# Side-chain changes in a minibinder against ribosomal protein bS20

A helical surface that mixes charged side chains with exposed nonpolar ones poses a double problem: a binder must cover the nonpolar groups while compensating the charges it screens from water. The target here, small ribosomal subunit protein bS20 from Planctomycetota, presents such a surface.

Target sequence: MAHSLSAKKRVRQNVKRRQRNRARKSMVRTAIKKFELAVRNHEVQEAEQYYLAVQRRIDKVAAKGTMHKNTASRTKARMAKKLQELQGKEQAG

The starting design is a helical minibinder of 65 residues: MSPALRRLLAQFIEAYAAGDKRRARRVHRRYLRRLQREYEESGGAMTEEEYRRRRRFARAVAADD

Folding the sequences together gives this model.
Amino acid sequence: MAHSLSAKKRVRQNVKRRQRNRARKSMVRTAIKKFELAVRNHEVQEAEQYYLAVQRRIDKVAAKGTMHKNTASRTKARMAKKLQELQGKEQAG
Amino acid sequence: MSPALRRLLAQFIEAYAAGDKRRARRVHRRYLRRLQREYEESGGAMTEEEYRRRRRFARAVAADD
Repeated sequence: MAHSLSAKKRVRQNVKRRQRNRARKSMVRTAIKKFELAVRNHEVQEAEQYYLAVQRRIDKVAAKGTMHKNTASRTKARMAKKLQELQGKEQAG
Repeated sequence: MSPALRRLLAQFIEAYAAGDKRRARRVHRRYLRRLQREYEESGGAMTEEEYRRRRRFARAVAADD
């Protein structure tokens, strides 16, 4: 009986942890969307600020183990490339 | 971008990423007021076209769910 109660507590704790992990991932995706919106609208200075803030958030999420280090690195590289293209497009125009 | 606008934008992004919608809305209102004040005080350095573009973007970002 005591093991059954402990198992039920662990199931509830796992659901809460999974919900927190989904929320953390959703917040990162939302921040990336806002960065991409700034890039699409040619808001160079805003895109630079979103880039810095999203990098900070991705690093925090990776440090907590919610996101794998390799996934975090690839995501940051994609954003860096988009920012660089935006900055180079400004020069070419 | 002025240091004041950079600080407000960073605060908005952090509040929004944390899910703190009340703080995000509050900081967003401060951002818009500050942007308007800097435009009015710019002496022409920020054109009306630039101000309207940046205002429109800031509002679009806040409306995104």

All structures and effects on binding are computed estimates, untested by experiment. Each trial alters the template, meaning the best binder so far, and every changed residue belongs to the binder.

## Arg53 to Lys

Arg53, in helix 3, forms a salt bridge with target Glu43. With Lys there, predicted binding is essentially unchanged, and the template stays. Lys53 instead hydrogen-bonds to the backbone of target Asn41, while binder Arg54 loses its bridge to target Glu46. The gain and losses may offset each other.

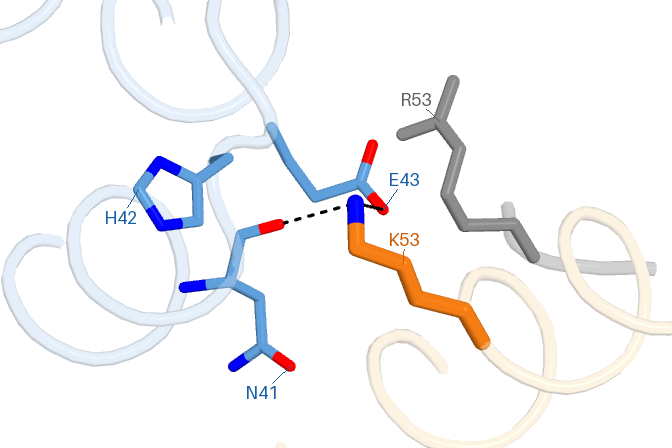
Arg53 to Lys beside target Asn41, His42 and Glu43, with the old side chain gray, the new one orange and target residues blue. Here and below, any dashes link polar atoms that lie close in one sampled model; the description keeps to bonds found in a majority of the models.

## Phe12 to Leu

Phe12, in helix 1, grazes target Tyr50. Computationally, the binder carrying Leu12 compares unfavorably with the template and is set aside. It has no reliably modeled binding arrangement, and the slight original contact does not explain the loss.

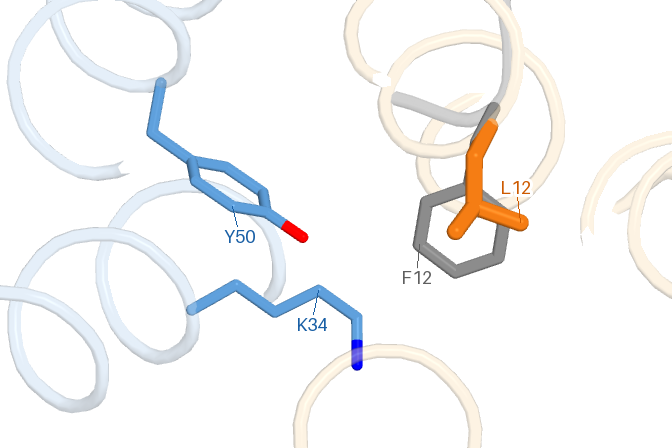
Phe12 to Leu, overlaid on the earlier pose, near target Lys34 and Tyr50.

## Phe57 to Trp

Phe57, in helix 3, rests against target Leu37, Ala38, Asn41, Glu43, Glu46 and Tyr50. The predicted effect of Trp on binding is negative, so Phe remains. The variant cannot be placed with confidence, perhaps because an indole is too large for such close surroundings.

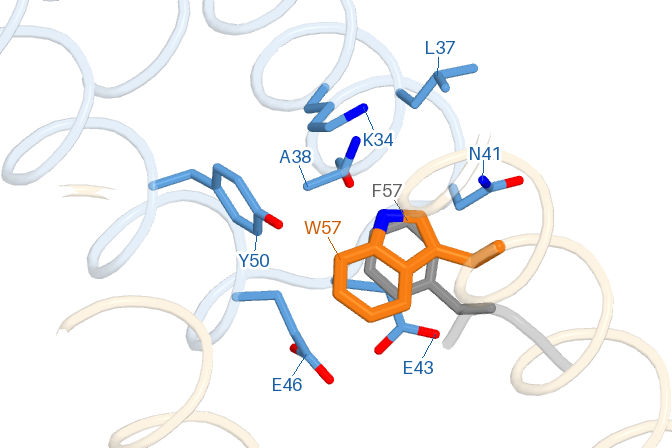
Phe57 to Trp among target Leu37, Ala38, Glu46 and Tyr50.

## Ala18 to Leu

Ala18, in helix 1, lies just within reach of target Met27 and Arg57. Leu brings a decrease in predicted binding and is not kept. The resulting complex is uncertain, although a bulkier residue could crowd this edge of the interface.

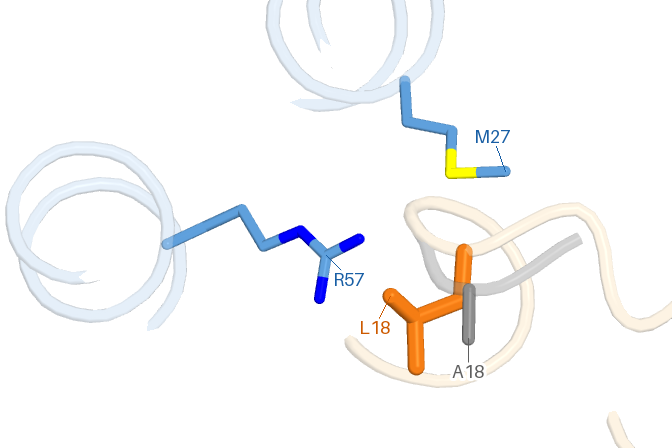
Ala18 to Leu, overlaid on the earlier pose, near target Met27 and Arg57.

## Leu9 to Phe

Leu9, in helix 1, nestles against target Glu46, Gln49 and Tyr50. Computationally, the Phe9 variant binds less favorably than the template, which keeps Leu. No dependable geometry emerges; a rigid ring may fit poorly where a branched chain sits comfortably.

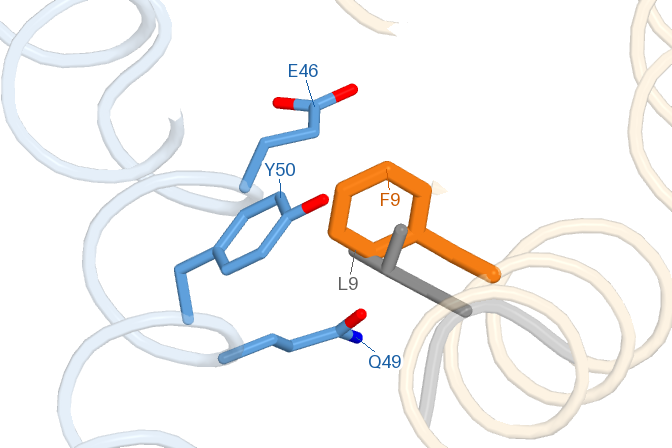
Leu9 to Phe beside target Glu46, Gln49 and Tyr50.

## Phe12 to Tyr

This trial returns to Phe12 and its glancing contact with target Tyr50. The modeled effect of Tyr on binding is positive, and the variant becomes the template. Tyr12 hydrogen-bonds to target Lys34. Unlike Leu, it preserves the ring and adds a polar tip, which probably explains the difference.

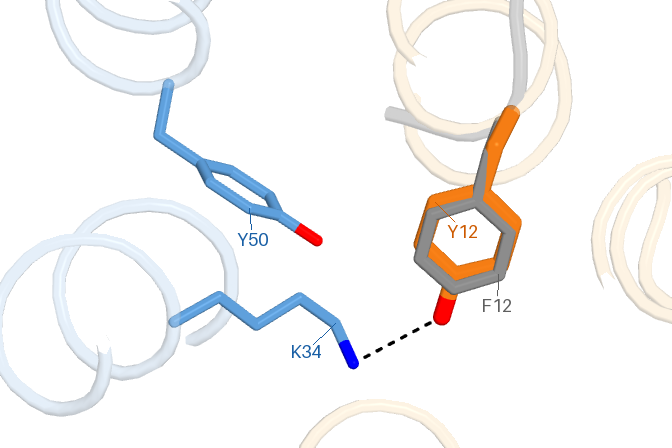
Phe12 to Tyr beside target Lys34 and Tyr50.

## Tyr31 to Arg

Tyr31, in helix 2, brushes target Glu46. Arg makes no clear difference to predicted binding and is not adopted. Salt bridges join it to target Glu46 and binder Asp64 to target Lys33, but binder Arg6 and Ile13 lose their packing against target Gln49 and Ala53, respectively. This exchange may roughly balance.

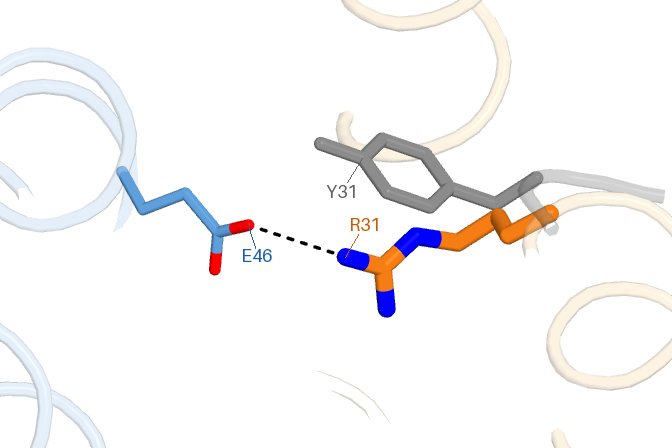
Tyr31 to Arg beside target Glu46.

## Asp65 to Trp

Asp65, at the binder's C terminus, forms a salt bridge with target Lys34. Computationally, the binder carrying Trp65 binds less well, and Asp stays. The variant's placement is unresolved, but trading a complementary charge for a large ring is plausibly costly.

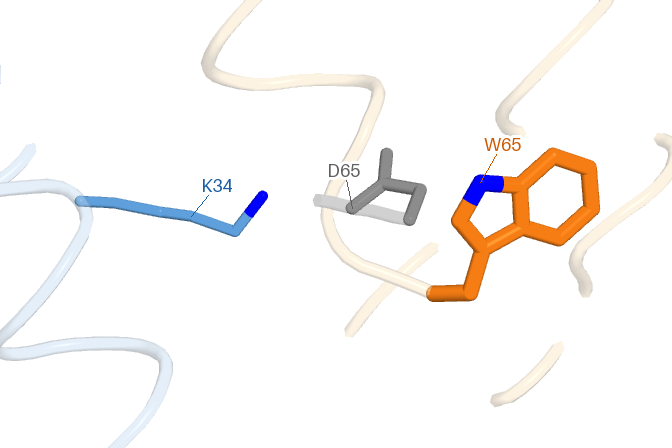
Asp65 to Trp beside target Lys34.

## Tyr16 to Glu

Tyr16, in helix 1, lies against target Thr30 and Lys34. The predicted effect of Glu on binding is positive, and it enters the template. Glu16 still packs against Lys34 and adds a salt bridge to it, apparently satisfying both the lysine's hydrocarbon stem and its charged end.

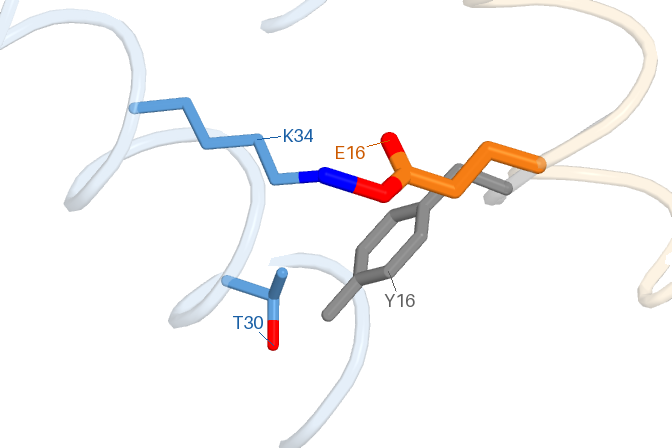
Tyr16 to Glu beside target Thr30 and Lys34.

## Met1 to Ile, Ala10 to Val and Arg54 to Met

The N-terminal Met1 contacts target Gln45 and Glu46, with a backbone hydrogen bond to the former. Ala10, in helix 1, skims target Gln49, and Arg54, in helix 3, now lightly touches target Glu43 and Glu46. Together the changes cause a large decrease in predicted binding, and none is kept. No trustworthy complex results, and the loss cannot be assigned to any one change.

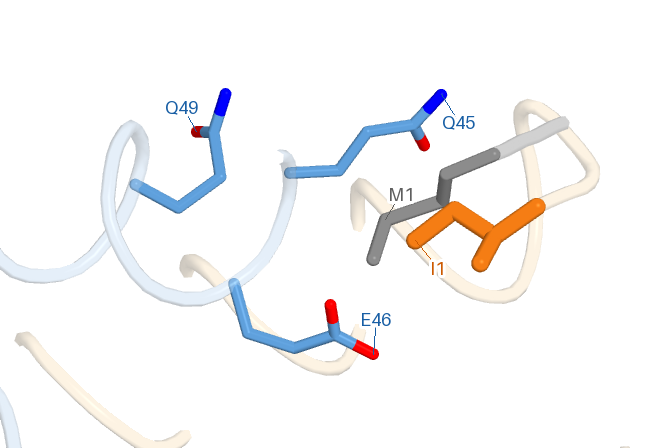
Met1 to Ile, with target Gln45, Glu46 and Gln49.

## Val61 to Glu

Val61, in helix 3, sits against target Lys34. Computationally, the Glu61 variant compares unfavorably with the template, so Val stays. The binder shifts, and Glu61 makes a backbone hydrogen bond to Lys34 while packing against and hydrogen-bonding to target Tyr50. These bonds may not repay the cost of partly burying a carboxylate.

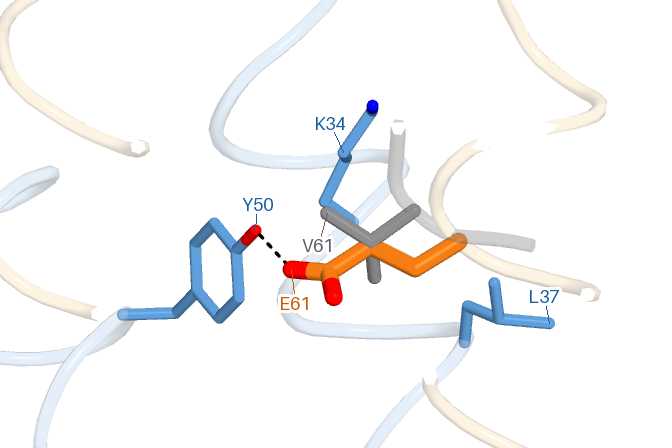
Val61 to Glu beside target Lys34, Leu37 and Tyr50.

## Arg54 to Val, Phe57 to Tyr and Ala60 to Met

Along helix 3, Arg54 grazes target Glu43 and Glu46, Phe57 contacts both along with target Leu37 and Ala38, and Ala60 just reaches Leu37. The combined effect on predicted binding is neutral, and the template stands. The binder docks differently, with Val54 against target Gln49 and Tyr50, Tyr57 against target Lys34 and Tyr50, and Met60 against target Met27. The trial therefore says little about each change in the original arrangement.

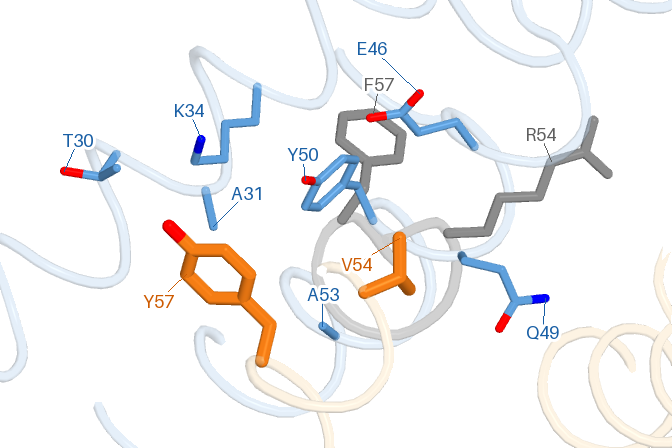
Phe57 to Tyr and Arg54 to Val, with the old binder overlaid on the new pose, near target Lys34, Gln49 and Tyr50.

## Glu41 to Lys

Glu41, in helix 2, has no persistent contact with the target. The predicted change in binding with Lys is negligible, and Glu is retained. Lys41 also lacks a steady partner, which probably explains why reversing the charge matters so little.

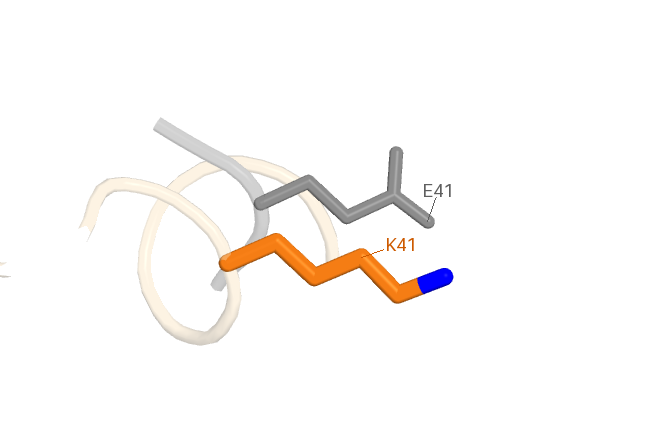
Glu41 to Lys, with no target residue near enough to draw.

## Arg53 to Ala

Arg53 still pairs with target Glu43. Computationally, the binder carrying Ala53 compares favorably with the template and replaces it. Ala53 scarcely reaches Glu43, but binder Arg54 gains a salt bridge to target Glu46. Removing one of two adjacent positive charges, which Lys53 does not do, may free Arg54 to pair better.

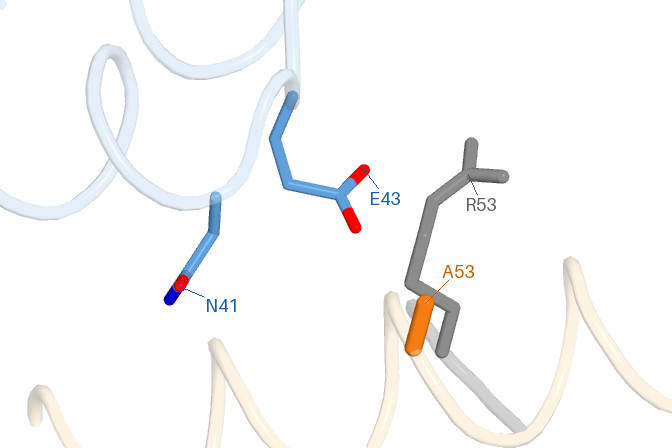
Arg53 to Ala beside target Asn41 and Glu43.

## Ala17 to Asp

Ala17, in helix 1, makes marginal contact with target Met27 and Arg57. The predicted effect of Asp on binding is negative, so Ala remains. Asp17 forms salt bridges with target Arg56 and Arg57, binder Tyr31 hydrogen-bonds to target Glu46, and binder Phe57 meets target Asn41. However, binder Glu16 and Phe57 lose their packing against target Lys34 and Tyr50, respectively, which may outweigh those gains.

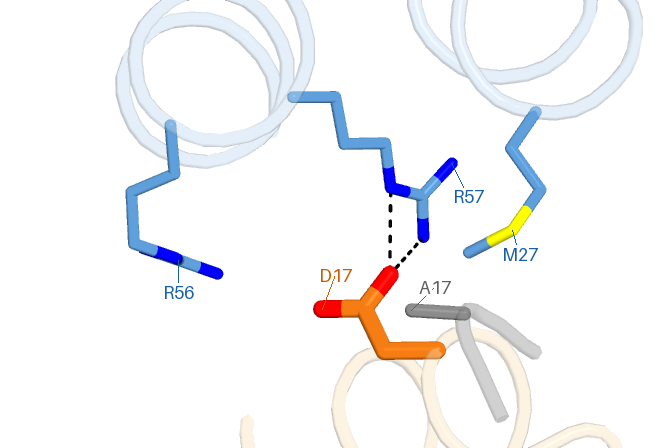
Ala17 to Asp beside target Met27, Arg56 and Arg57.

## Asp64 to Met

Asp64, in the C-terminal loop, lies against target Lys33 and forms a salt bridge with it. Met gives an increase in predicted binding and is carried forward. It packs against target Lys34 and Leu37, while binder Val61 loses a backbone hydrogen bond to Lys34. Covering this nonpolar surface seems worth more than the polar contacts given up.

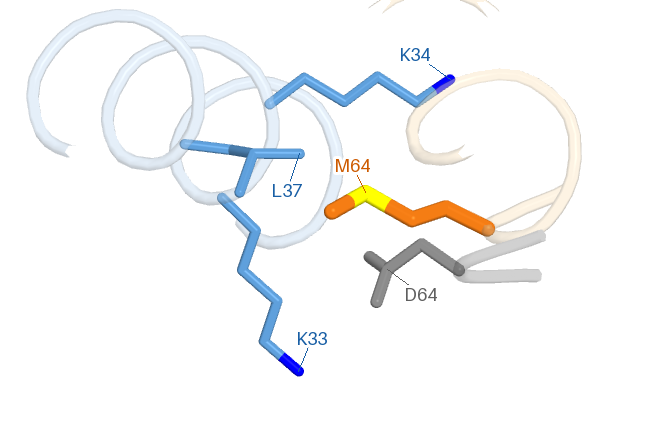
Asp64 to Met beside target Lys33, Lys34 and Leu37.

## Met1 to Gln, Arg54 to Lys and Phe57 to Tyr

Met1 contacts target Gln45 and Glu46, Arg54 bridges target Glu43 and Glu46, and Phe57 lies among those glutamates and target Leu37, Ala38 and Tyr50. Computationally, the variant binds more favorably than the template, and all three changes are kept. Gln1 only grazes Gln45, Lys54 preserves both salt bridges, and Tyr57 retains the ring's contacts while hydrogen-bonding to the backbone of target Lys34. That bond may contribute, but no variant isolates it.

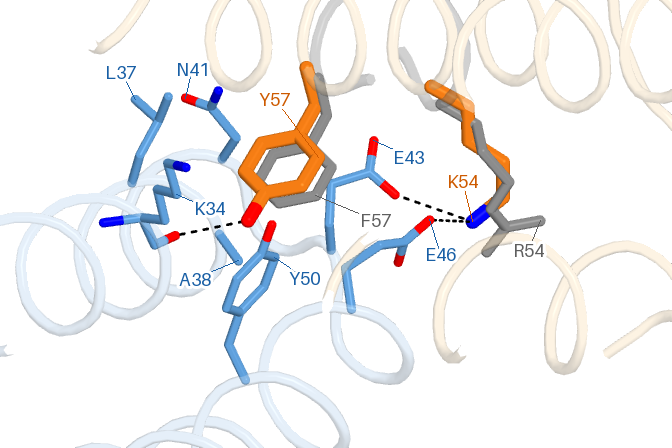
Phe57 to Tyr and Arg54 to Lys among target Lys34, Leu37, Glu43, Glu46 and Tyr50.

## What the target asks of a binder

The best design overall carries Gln1, Tyr12, Glu16, Ala53, Lys54, Tyr57 and Met64. It is predicted to bind far better than the starting design, through a confidently modeled interface.

Its sequence is: QSPALRRLLAQYIEAEAAGDKRRARRVHRRYLRRLQREYEESGGAMTEEEYRAKRRYARAVAAMD

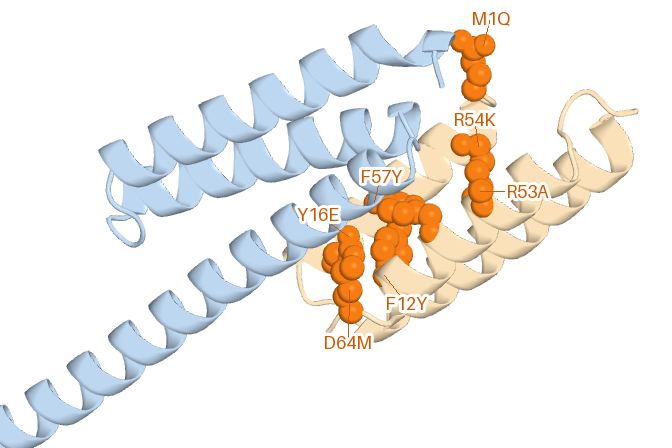
The whole final complex, with the target pale blue, the binder pale orange and side chains that differ from the start as orange spheres.

The predictions favor an interface carried by binder helices 1 and 3. In helix 1, aliphatic Leu9 and Ile13 cover the patch formed by target Glu46, Gln49 and Tyr50, and Arg6 adds a backbone hydrogen bond to Gln49. Near target Lys34, the binder benefits from an acid at position 16 and Tyr at 12, although the Tyr12 hydrogen bond is not among the final design's main contacts.

In helix 3 and the following loop, the models favor Phe or Tyr at 57, a positive charge at 54 facing target Glu43 and Glu46, a small neighbor at 53, and nonpolar side chains at 61 and 64 around target Lys34 and Leu37. They disfavor added bulk at binder positions 9 and 18, Leu at 12, Trp at 57 or 65, and acids at 17 or 61. New salt bridges appear most useful when the surrounding packing survives.